Recognition of an S-adenosyl-L-methionine methyltransferase by a minibinder

The site on this S-adenosyl-L-methionine methyltransferase from Pseudomonadota poses a problem of mixed chemistry. Leucines and prolines lie among charged side chains, along loops and strands that also offer backbone groups. A partner must cover nonpolar surface while compensating the polar groups from which it displaces water. All structures and effects described here are computed and have no experimental confirmation.

Target sequence: MSRLDSSIRRLQAQRGCLDWACEAIAGIPGIVIELGLGNGRTYDHLRERFGAGREIYAFDRRLAAHPACVPPADRLLLGELREILPRFAGGPVALAHADLGSGDGLESAALARWLGPALAPLMARGGIALSDQALADPRLSPLALPATVPDGRYFAYRRV

Starting binder, 64 residues: MRLKSRKEALRAFRRLPKKDRKFIRELIKRQGLKKLSDYNFRALITNYINNPPKNKTFRLPRRR

Computed backbone of the complex, before any changes:
Amino acid sequence: MSRLDSSIRRLQAQRGCLDWACEAIAGIPGIVIELGLGNGRTYDHLRERFGAGREIYAFDRRLAAHPACVPPADRLLLGELREILPRFAGGPVALAHADLGSGDGLESAALARWLGPALAPLMARGGIALSDQALADPRLSPLALPATVPDGRYFAYRRV
Amino acid sequence: MRLKSRKEALRAFRRLPKKDRKFIRELIKRQGLKKLSDYNFRALITNYINNPPKNKTFRLPRRR
Repeated sequence: MSRLDSSIRRLQAQRGCLDWACEAIAGIPGIVIELGLGNGRTYDHLRERFGAGREIYAFDRRLAAHPACVPPADRLLLGELREILPRFAGGPVALAHADLGSGDGLESAALARWLGPALAPLMARGGIALSDQALADPRLSPLALPATVPDGRYFAYRRV
Repeated sequence: MRLKSRKEALRAFRRLPKKDRKFIRELIKRQGLKKLSDYNFRALITNYINNPPKNKTFRLPRRR
């Protein structure tokens, strides 16, 4: 498999998970948070899908997104996730999408282990957490993703 | 990024109208963005100028 083929597969899986999650949170009150803005591609997709229907807040250590994919200034939180997420007061959160595998200087798995307990209190009951790394918290119950998403690529959880 | 240094970003910030400066200070405080790095402070100011919030009156309910 070429690097191009691998990238296409990953992007298709991301889009599939996000589209599924947008439907799955229908009727759940709350905002959307994007944990890891990166180049802004998934944020841009979520913004298109939700339009004016939900506020989206994005978190990243640095702003590296394409200019067309940058959130408004009051919807972008820049800094260390461990410092800024516990202080975030914008909830409840209906959908959280975490893209933790590309964080420079941070261990993605260690950050993911911290994230579960930090995220669950912010989430609305019935809300969904999507992550590229496994999360662990008693309040986050694993969900099956659509059959078109390869096992072990993404992880989905319902806030119980 | 258009603002090349913290000093340049501070200058740009100081030239903003009073209402904008007040909003930015409150944004930093309420979102817990204390002690932003030089890069992130420059990014915040640049983003505010390019993608300003639609409502510049900041009203927060009491925290619970």

At the outset, the binder's second helix sets F23 and L27 against target D74, and Q31 against target L77. Its third helix, including Y39, N40, A43, N47 and Y48, meets target R61 to L63, P71, A73 and L78. Each mutant is made from the best design so far, the incumbent, and compared with it.

(1) The binder changes from Y to R at position 39 and A to I at position 43. Judged against the incumbent, its predicted hold is looser. In the third helix, Y39 lies against target R62 and hydrogen-bonds to the backbone of target L63, while A43 touches that leucine. The mutant has no reliable placement. Charge repulsion at 39 and crowding at 43 are both plausible causes.

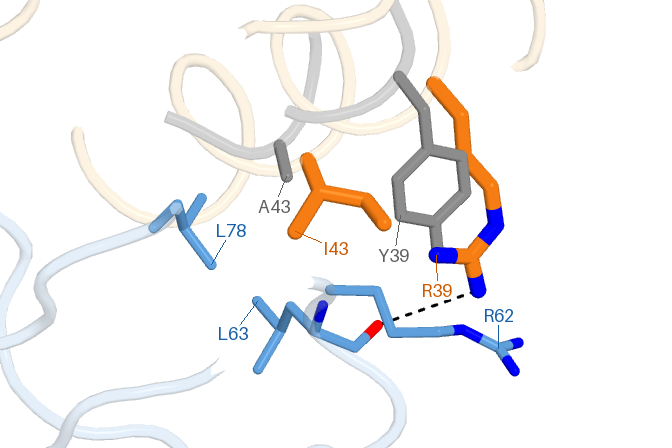
Y to R at 39 and A to I at 43 beside target R62, L63 and L78, with old side chains gray, new ones orange and target residues blue. Each close-up shows one of several predicted models, with close polar atoms joined by dashes; a bond that most other predictions lack is treated as absent in the text.

(2) The mutations are L to N at position 27 and N to F at position 47. In the prediction, this mutant binds worse. Binder L27, in the second helix, rests on target D74; N47, in the third, hydrogen-bonds to the backbone of target P71 and touches A73. With the new arrangement uncertain, lost nonpolar contact at 27 cannot be separated from added bulk at 47.

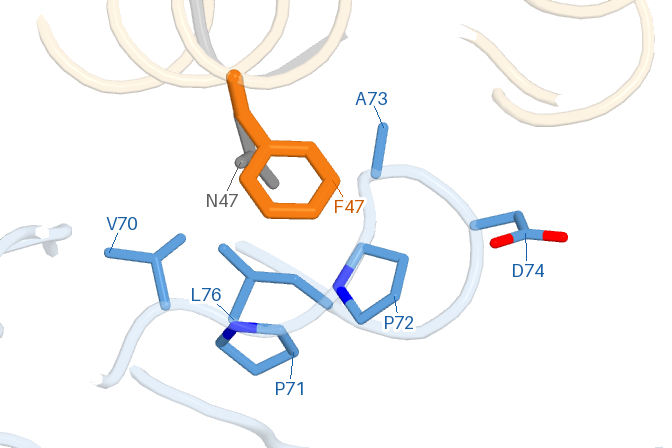
N to F at 47, laid onto the earlier design's pose, with target V70 to D74 and L76.

(3) R to E at position 30 accompanies A to V at position 43. The computed outcome is negative for binding. Binder R30, in the second helix, has no persistent partner, and the mutant adopts no dependable pose. Valine may crowd target L63, but the charge reversal, on a helix facing the acidic target D74, could also be responsible.

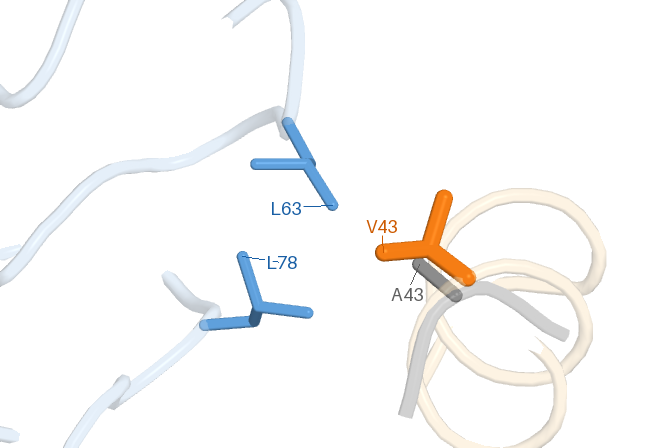
A to V at 43, with target L63 and L78.

(4) The sole mutation is N to R at position 47. The predicted verdict is a loss. No trustworthy pose replaces the one in which asparagine meets target P71 and A73. Arginine can also donate hydrogen bonds, so its length or charge is the likelier difficulty beside this loop.

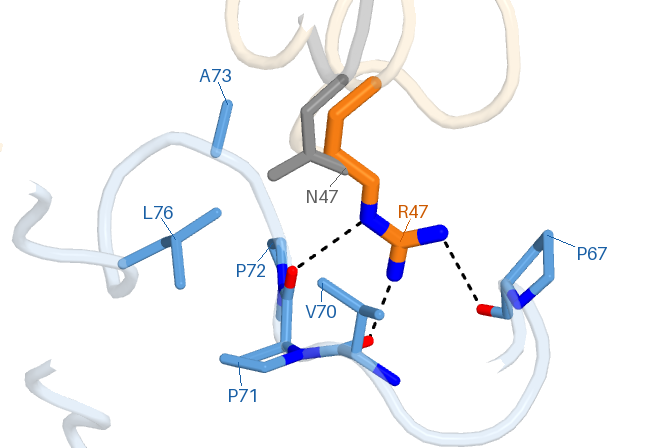
N to R at 47, with target P67, V70 to A73 and L76.

(5) Q to N at position 31 is paired with P to S at position 53. The pair is predicted to be detrimental. Binder Q31 reaches target L77, and the loop residue P53 lies against target D74; the mutant's contacts are unresolved. A shorter amide may fall short of its partner, or serine may loosen a loop that proline restrains.

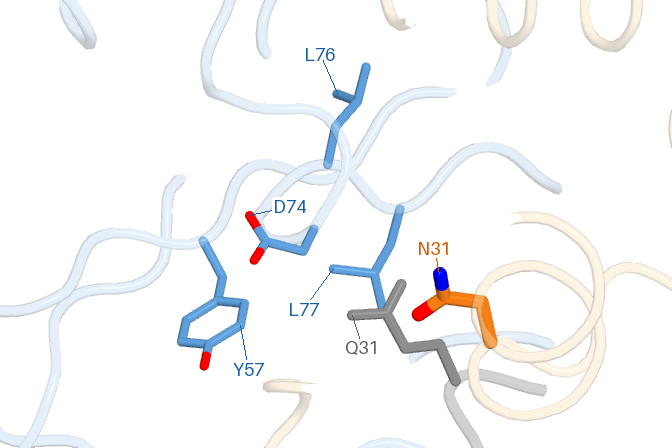
Q to N at 31, with target Y57, D74, L76 and L77.

(6) L to N at position 27 returns, now with A to E at position 43. The mutant is expected to lose affinity, and its placement is again uncertain. Both mutations replace hydrocarbon with polar groups, facing target D74 and L63 respectively. A carboxylate beside leucine would be costly to strip of water, although either change may contribute.

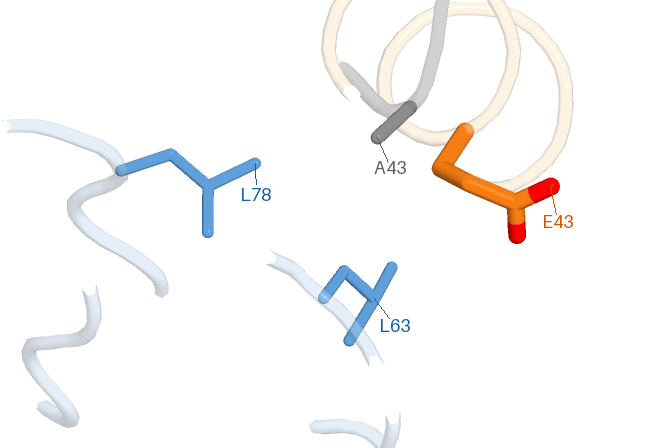
A to E at 43, with target L63 and L78.

(7) The third helix changes from Y to F at position 48. The modelled hold is neither firmer nor looser. Both rings rest on target A73, which suggests that the tyrosine hydroxyl adds little. The starting design remains the incumbent.

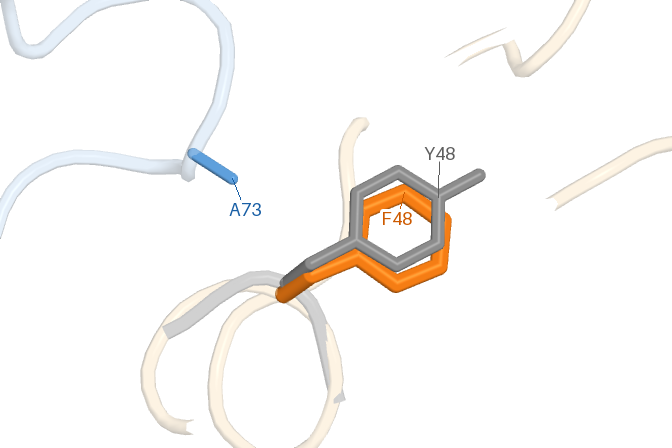
Y to F at 48, with target A73.

(8) The mutation is N to T at position 47. This mutant is predicted to bind better and becomes the incumbent. Threonine gives up the hydrogen bond to the backbone of target P71, keeps contact with A73 and adds L76. Its compact, branched side chain appears to suit these nonpolar neighbours well enough to outweigh the lost bond.

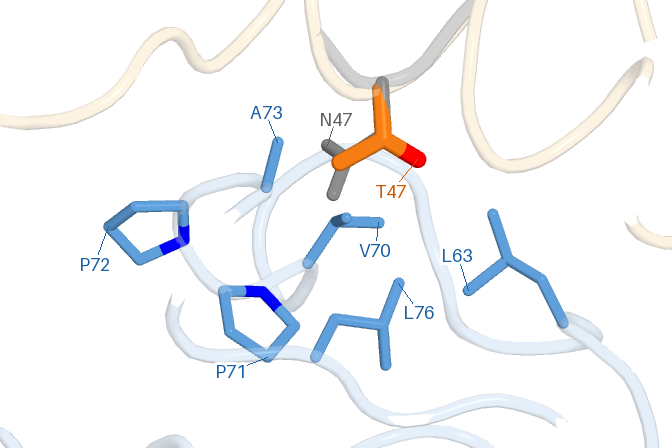
N to T at 47, with target L63, V70 to A73 and L76.

(9) A to G at position 43 comes with P to N at position 53. The computed outcome is strongly negative, and no reliable pose emerges. Glycine removes the methyl group touching target L63, while asparagine replaces the ring against target D74. Both also free the backbone, so greater flexibility may compound the lost contact.

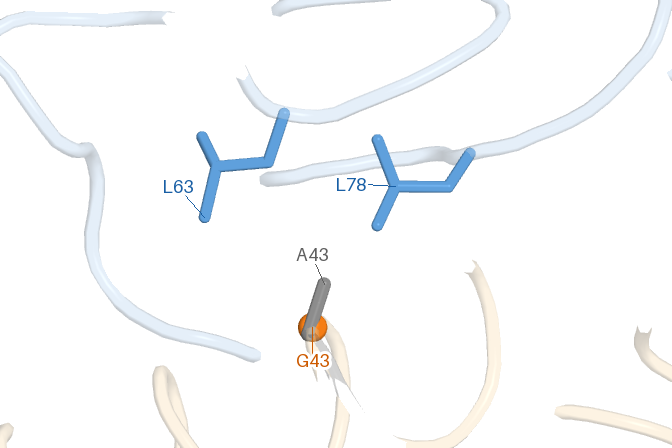
A to G at 43, laid onto the earlier design's pose, with target L63 and L78.

(10) Two loop residues change, L to I at position 33 and N to W at position 51. The predicted verdict is a large loss. Binder L33 only grazes target L78 and I84, and N51 makes a backbone-to-backbone hydrogen bond with target A73. The mutant cannot be placed with confidence. The bulky indole may obstruct the approach, but its effect is not isolated.

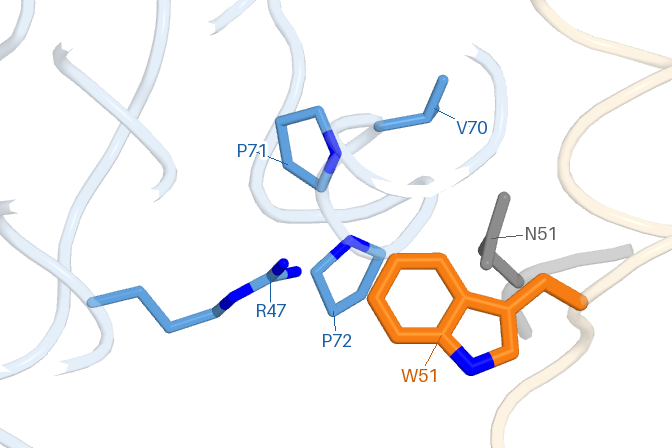
N to W at 51, laid onto the earlier design's pose, with target R47 and V70 to P72.

(11) L to P at position 33 joins R to G at position 63. The combination is predicted to be beneficial, and both mutations are carried forward. Proline lies against target R87, where leucine merely brushed L78 and I84. In the binder's tail, G63 forms a backbone-to-backbone hydrogen bond with the same R87, whereas arginine had no steady partner. Binder R30 also gains contact with target D74 and hydrogen bonds to the backbones of A73 and D74. A stiffer loop and less positive charge near target R87 could each help.

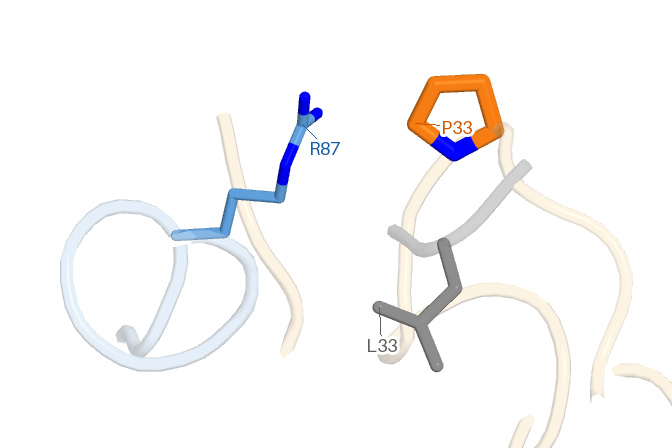
L to P at 33, with the old binder laid onto the new pose and target R87 drawn.

(12) The mutations are N to Y at position 51 and G to Q at position 63. The mutant is expected to lose much affinity. Tyrosine keeps the backbone bond to target A73, touches V70 and adds a hydrogen bond to the backbone of P67. Glutamine touches target R87 but lacks glycine's backbone bond. Binder R30 loses its bonds to the backbones of target A73 and L76, and T47 leaves L76. The new contacts apparently do not repay those displaced.

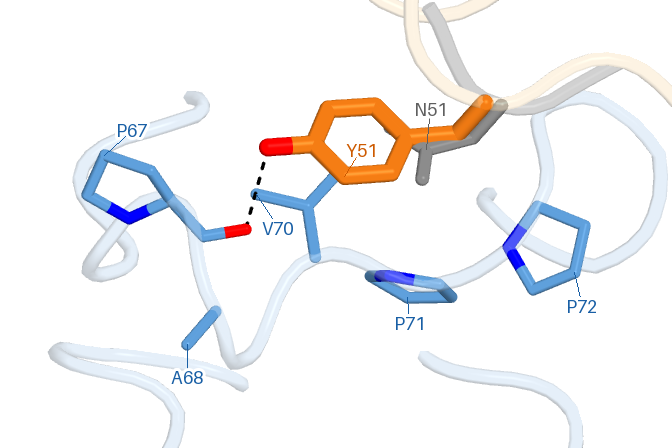
N to Y at 51, with target P67, A68 and V70 to P72.

(13) The second helix takes L to I at position 27 and K to L at position 29. The predicted hold is far firmer, and this mutant becomes the incumbent. Isoleucine touches target A73 and D74, as leucine did. Lysine had no lasting partner, but L29 bonds through its backbone to target R87. The pose shifts: the backbone of binder G32 also bonds to R87, P33 meets target E83 and I84, and R30 gives up its contacts with A73 and D74. Removing a positive charge may ease the approach to R87, though neither mutation is tested alone.

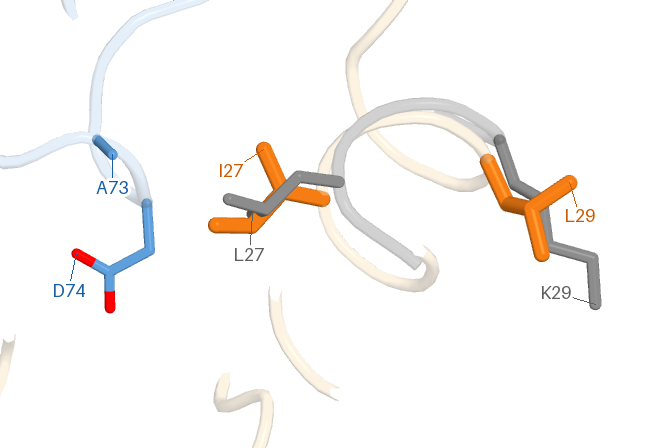
L to I at 27 and K to L at 29, with target A73 and D74.

(14) A binder loop changes from L to F at position 36. Predicted binding is about the same, and the incumbent stays. Either side chain only skims target L78, so the ring seems to find no additional surface to cover. Contacts of binder P33 with target E83 and binder L44 with target A73 lapse without evident cost.

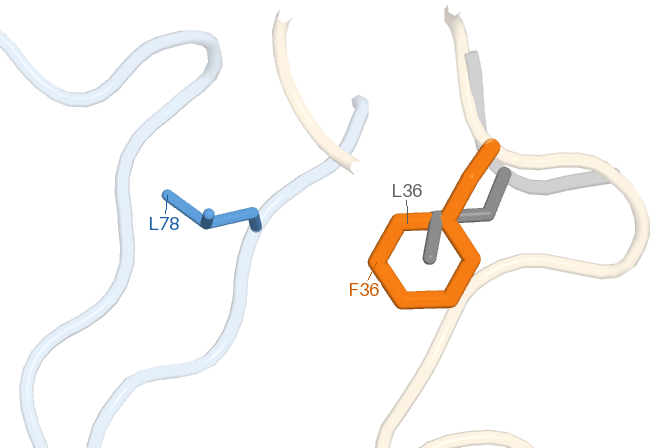
L to F at 36, with target L78.

(15) The last residue changes from R to L at position 64. The computed outcome is flat, and the mutation is not kept. Neither side chain engages the target steadily, so removing a charge here appears to matter little.

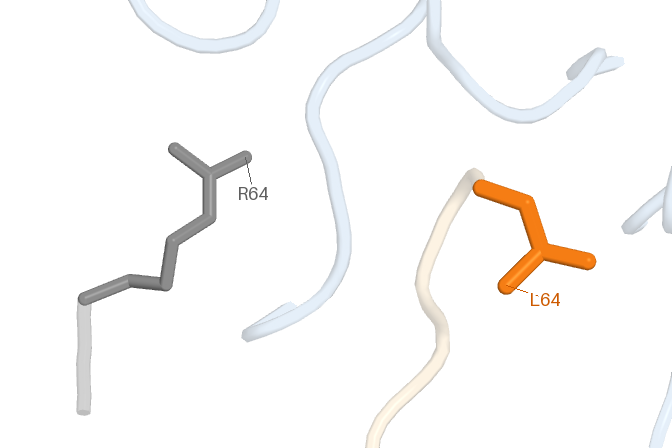
R to L at 64, with the old binder laid onto the new pose and no target residue close enough to draw.

(16) L to Q at position 29 accompanies T to S at position 47. The predicted verdict is a large loss. Glutamine preserves the backbone bond to target R87. Serine trades threonine's contacts with target V70 and A73 for a hydrogen bond to the backbone of P71, the partner of the original asparagine. This again suggests that nonpolar contact is worth more at 47, although the loss of leucine at 29 may share the blame.

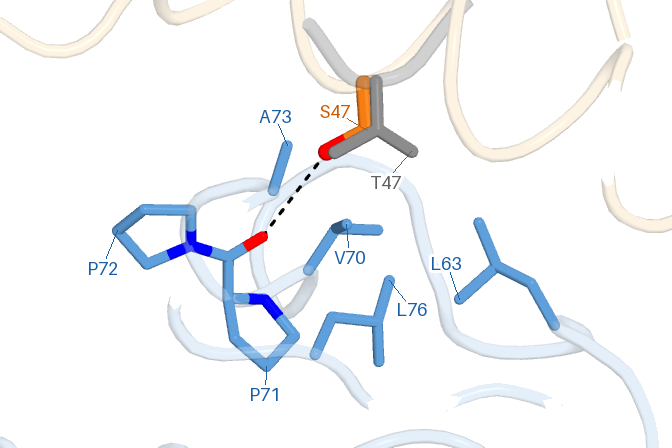
T to S at 47, with target L63, V70 to A73 and L76.

(17) The single mutation is A to N at position 43. It is predicted to be highly detrimental. Asparagine still touches target L63, and the binder gains a salt bridge from K34 to target E83, a hydrogen bond from Q31 to the backbone of target L78, and contact between Y39 and target L63. However, binder L29 and G32 both lose their bonds to target R87, and P33 leaves E83. The larger, polar side chain probably disturbs the seating of the binder well beyond its own position.

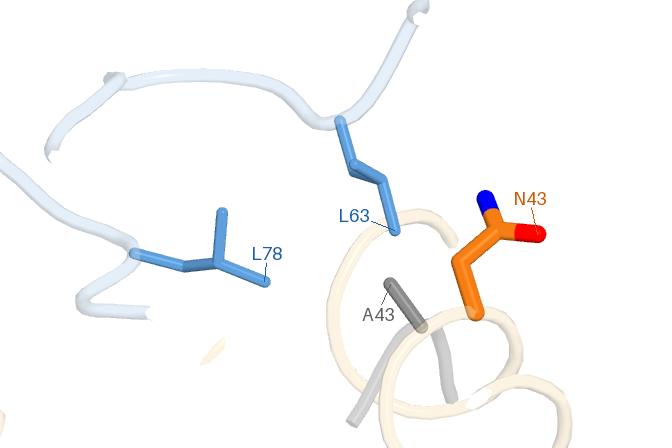
A to N at 43, with target L63 and L78.

(18) L to A at position 44 is combined with P to R at position 61. The mutant is expected to lose much affinity. In the third helix, leucine rests on target A73, whereas alanine scarcely reaches L78. In the tail, proline lies on target G90, whereas arginine only brushes A89. The pose shifts, restoring the binder's N51 bond to target A73 and P53 contact with D74, but separating I27 from A73 and T47 from V70. Loss of either close nonpolar fit could explain the result.

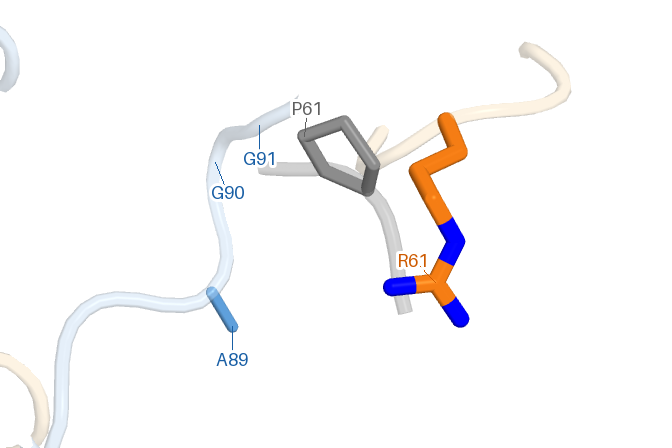
P to R at 61, with target A89, G90 and G91.

The best design overall is mutant 13, which carries I27, L29, P33, T47 and G63. It is predicted to bind far better than the starting design, with a confidently modelled interface.

Final sequence: MRLKSRKEALRAFRRLPKKDRKFIREIILRQGPKKLSDYNFRALITTYINNPPKNKTFRLPRGR

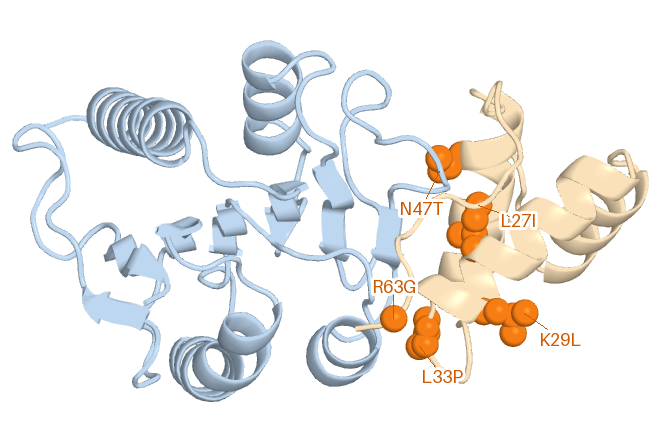
The final complex, with the target pale blue, the binder pale orange and side chains that differ from the start as orange spheres.

The predictions favor a binder that covers target V70, A73 and D74 with nonpolar surface. Binder F23, I27, L44, T47 and Y48 supply it, with compact threonine preferred at 47 and either tyrosine or phenylalanine accepted at 48. Position 43, against target L63, appears to need alanine's small methyl group: every replacement fares worse, although only asparagine is tested alone.

The favored polar contacts mostly involve backbone. Binder Q31, Y39 and N40 bond to the main chain of target L76, L63 and R61, respectively. The binder's own backbone meets target R87 at L29 and G32, and E83 at K34, while P33 rests on target G79, E83 and I84. In the tail, L60 covers target Y57 and F88, and P61 covers G90. Positions 36 and 64 appear tolerant.

The predictions disfavor arginine at 47 and, on the weaker evidence of paired mutations, asparagine at 27, large aromatics at 51 and trimming L44. They also caution against buying a new hydrogen bond or salt bridge at the expense of nonpolar contact at 47 or the backbone bonds to target R87.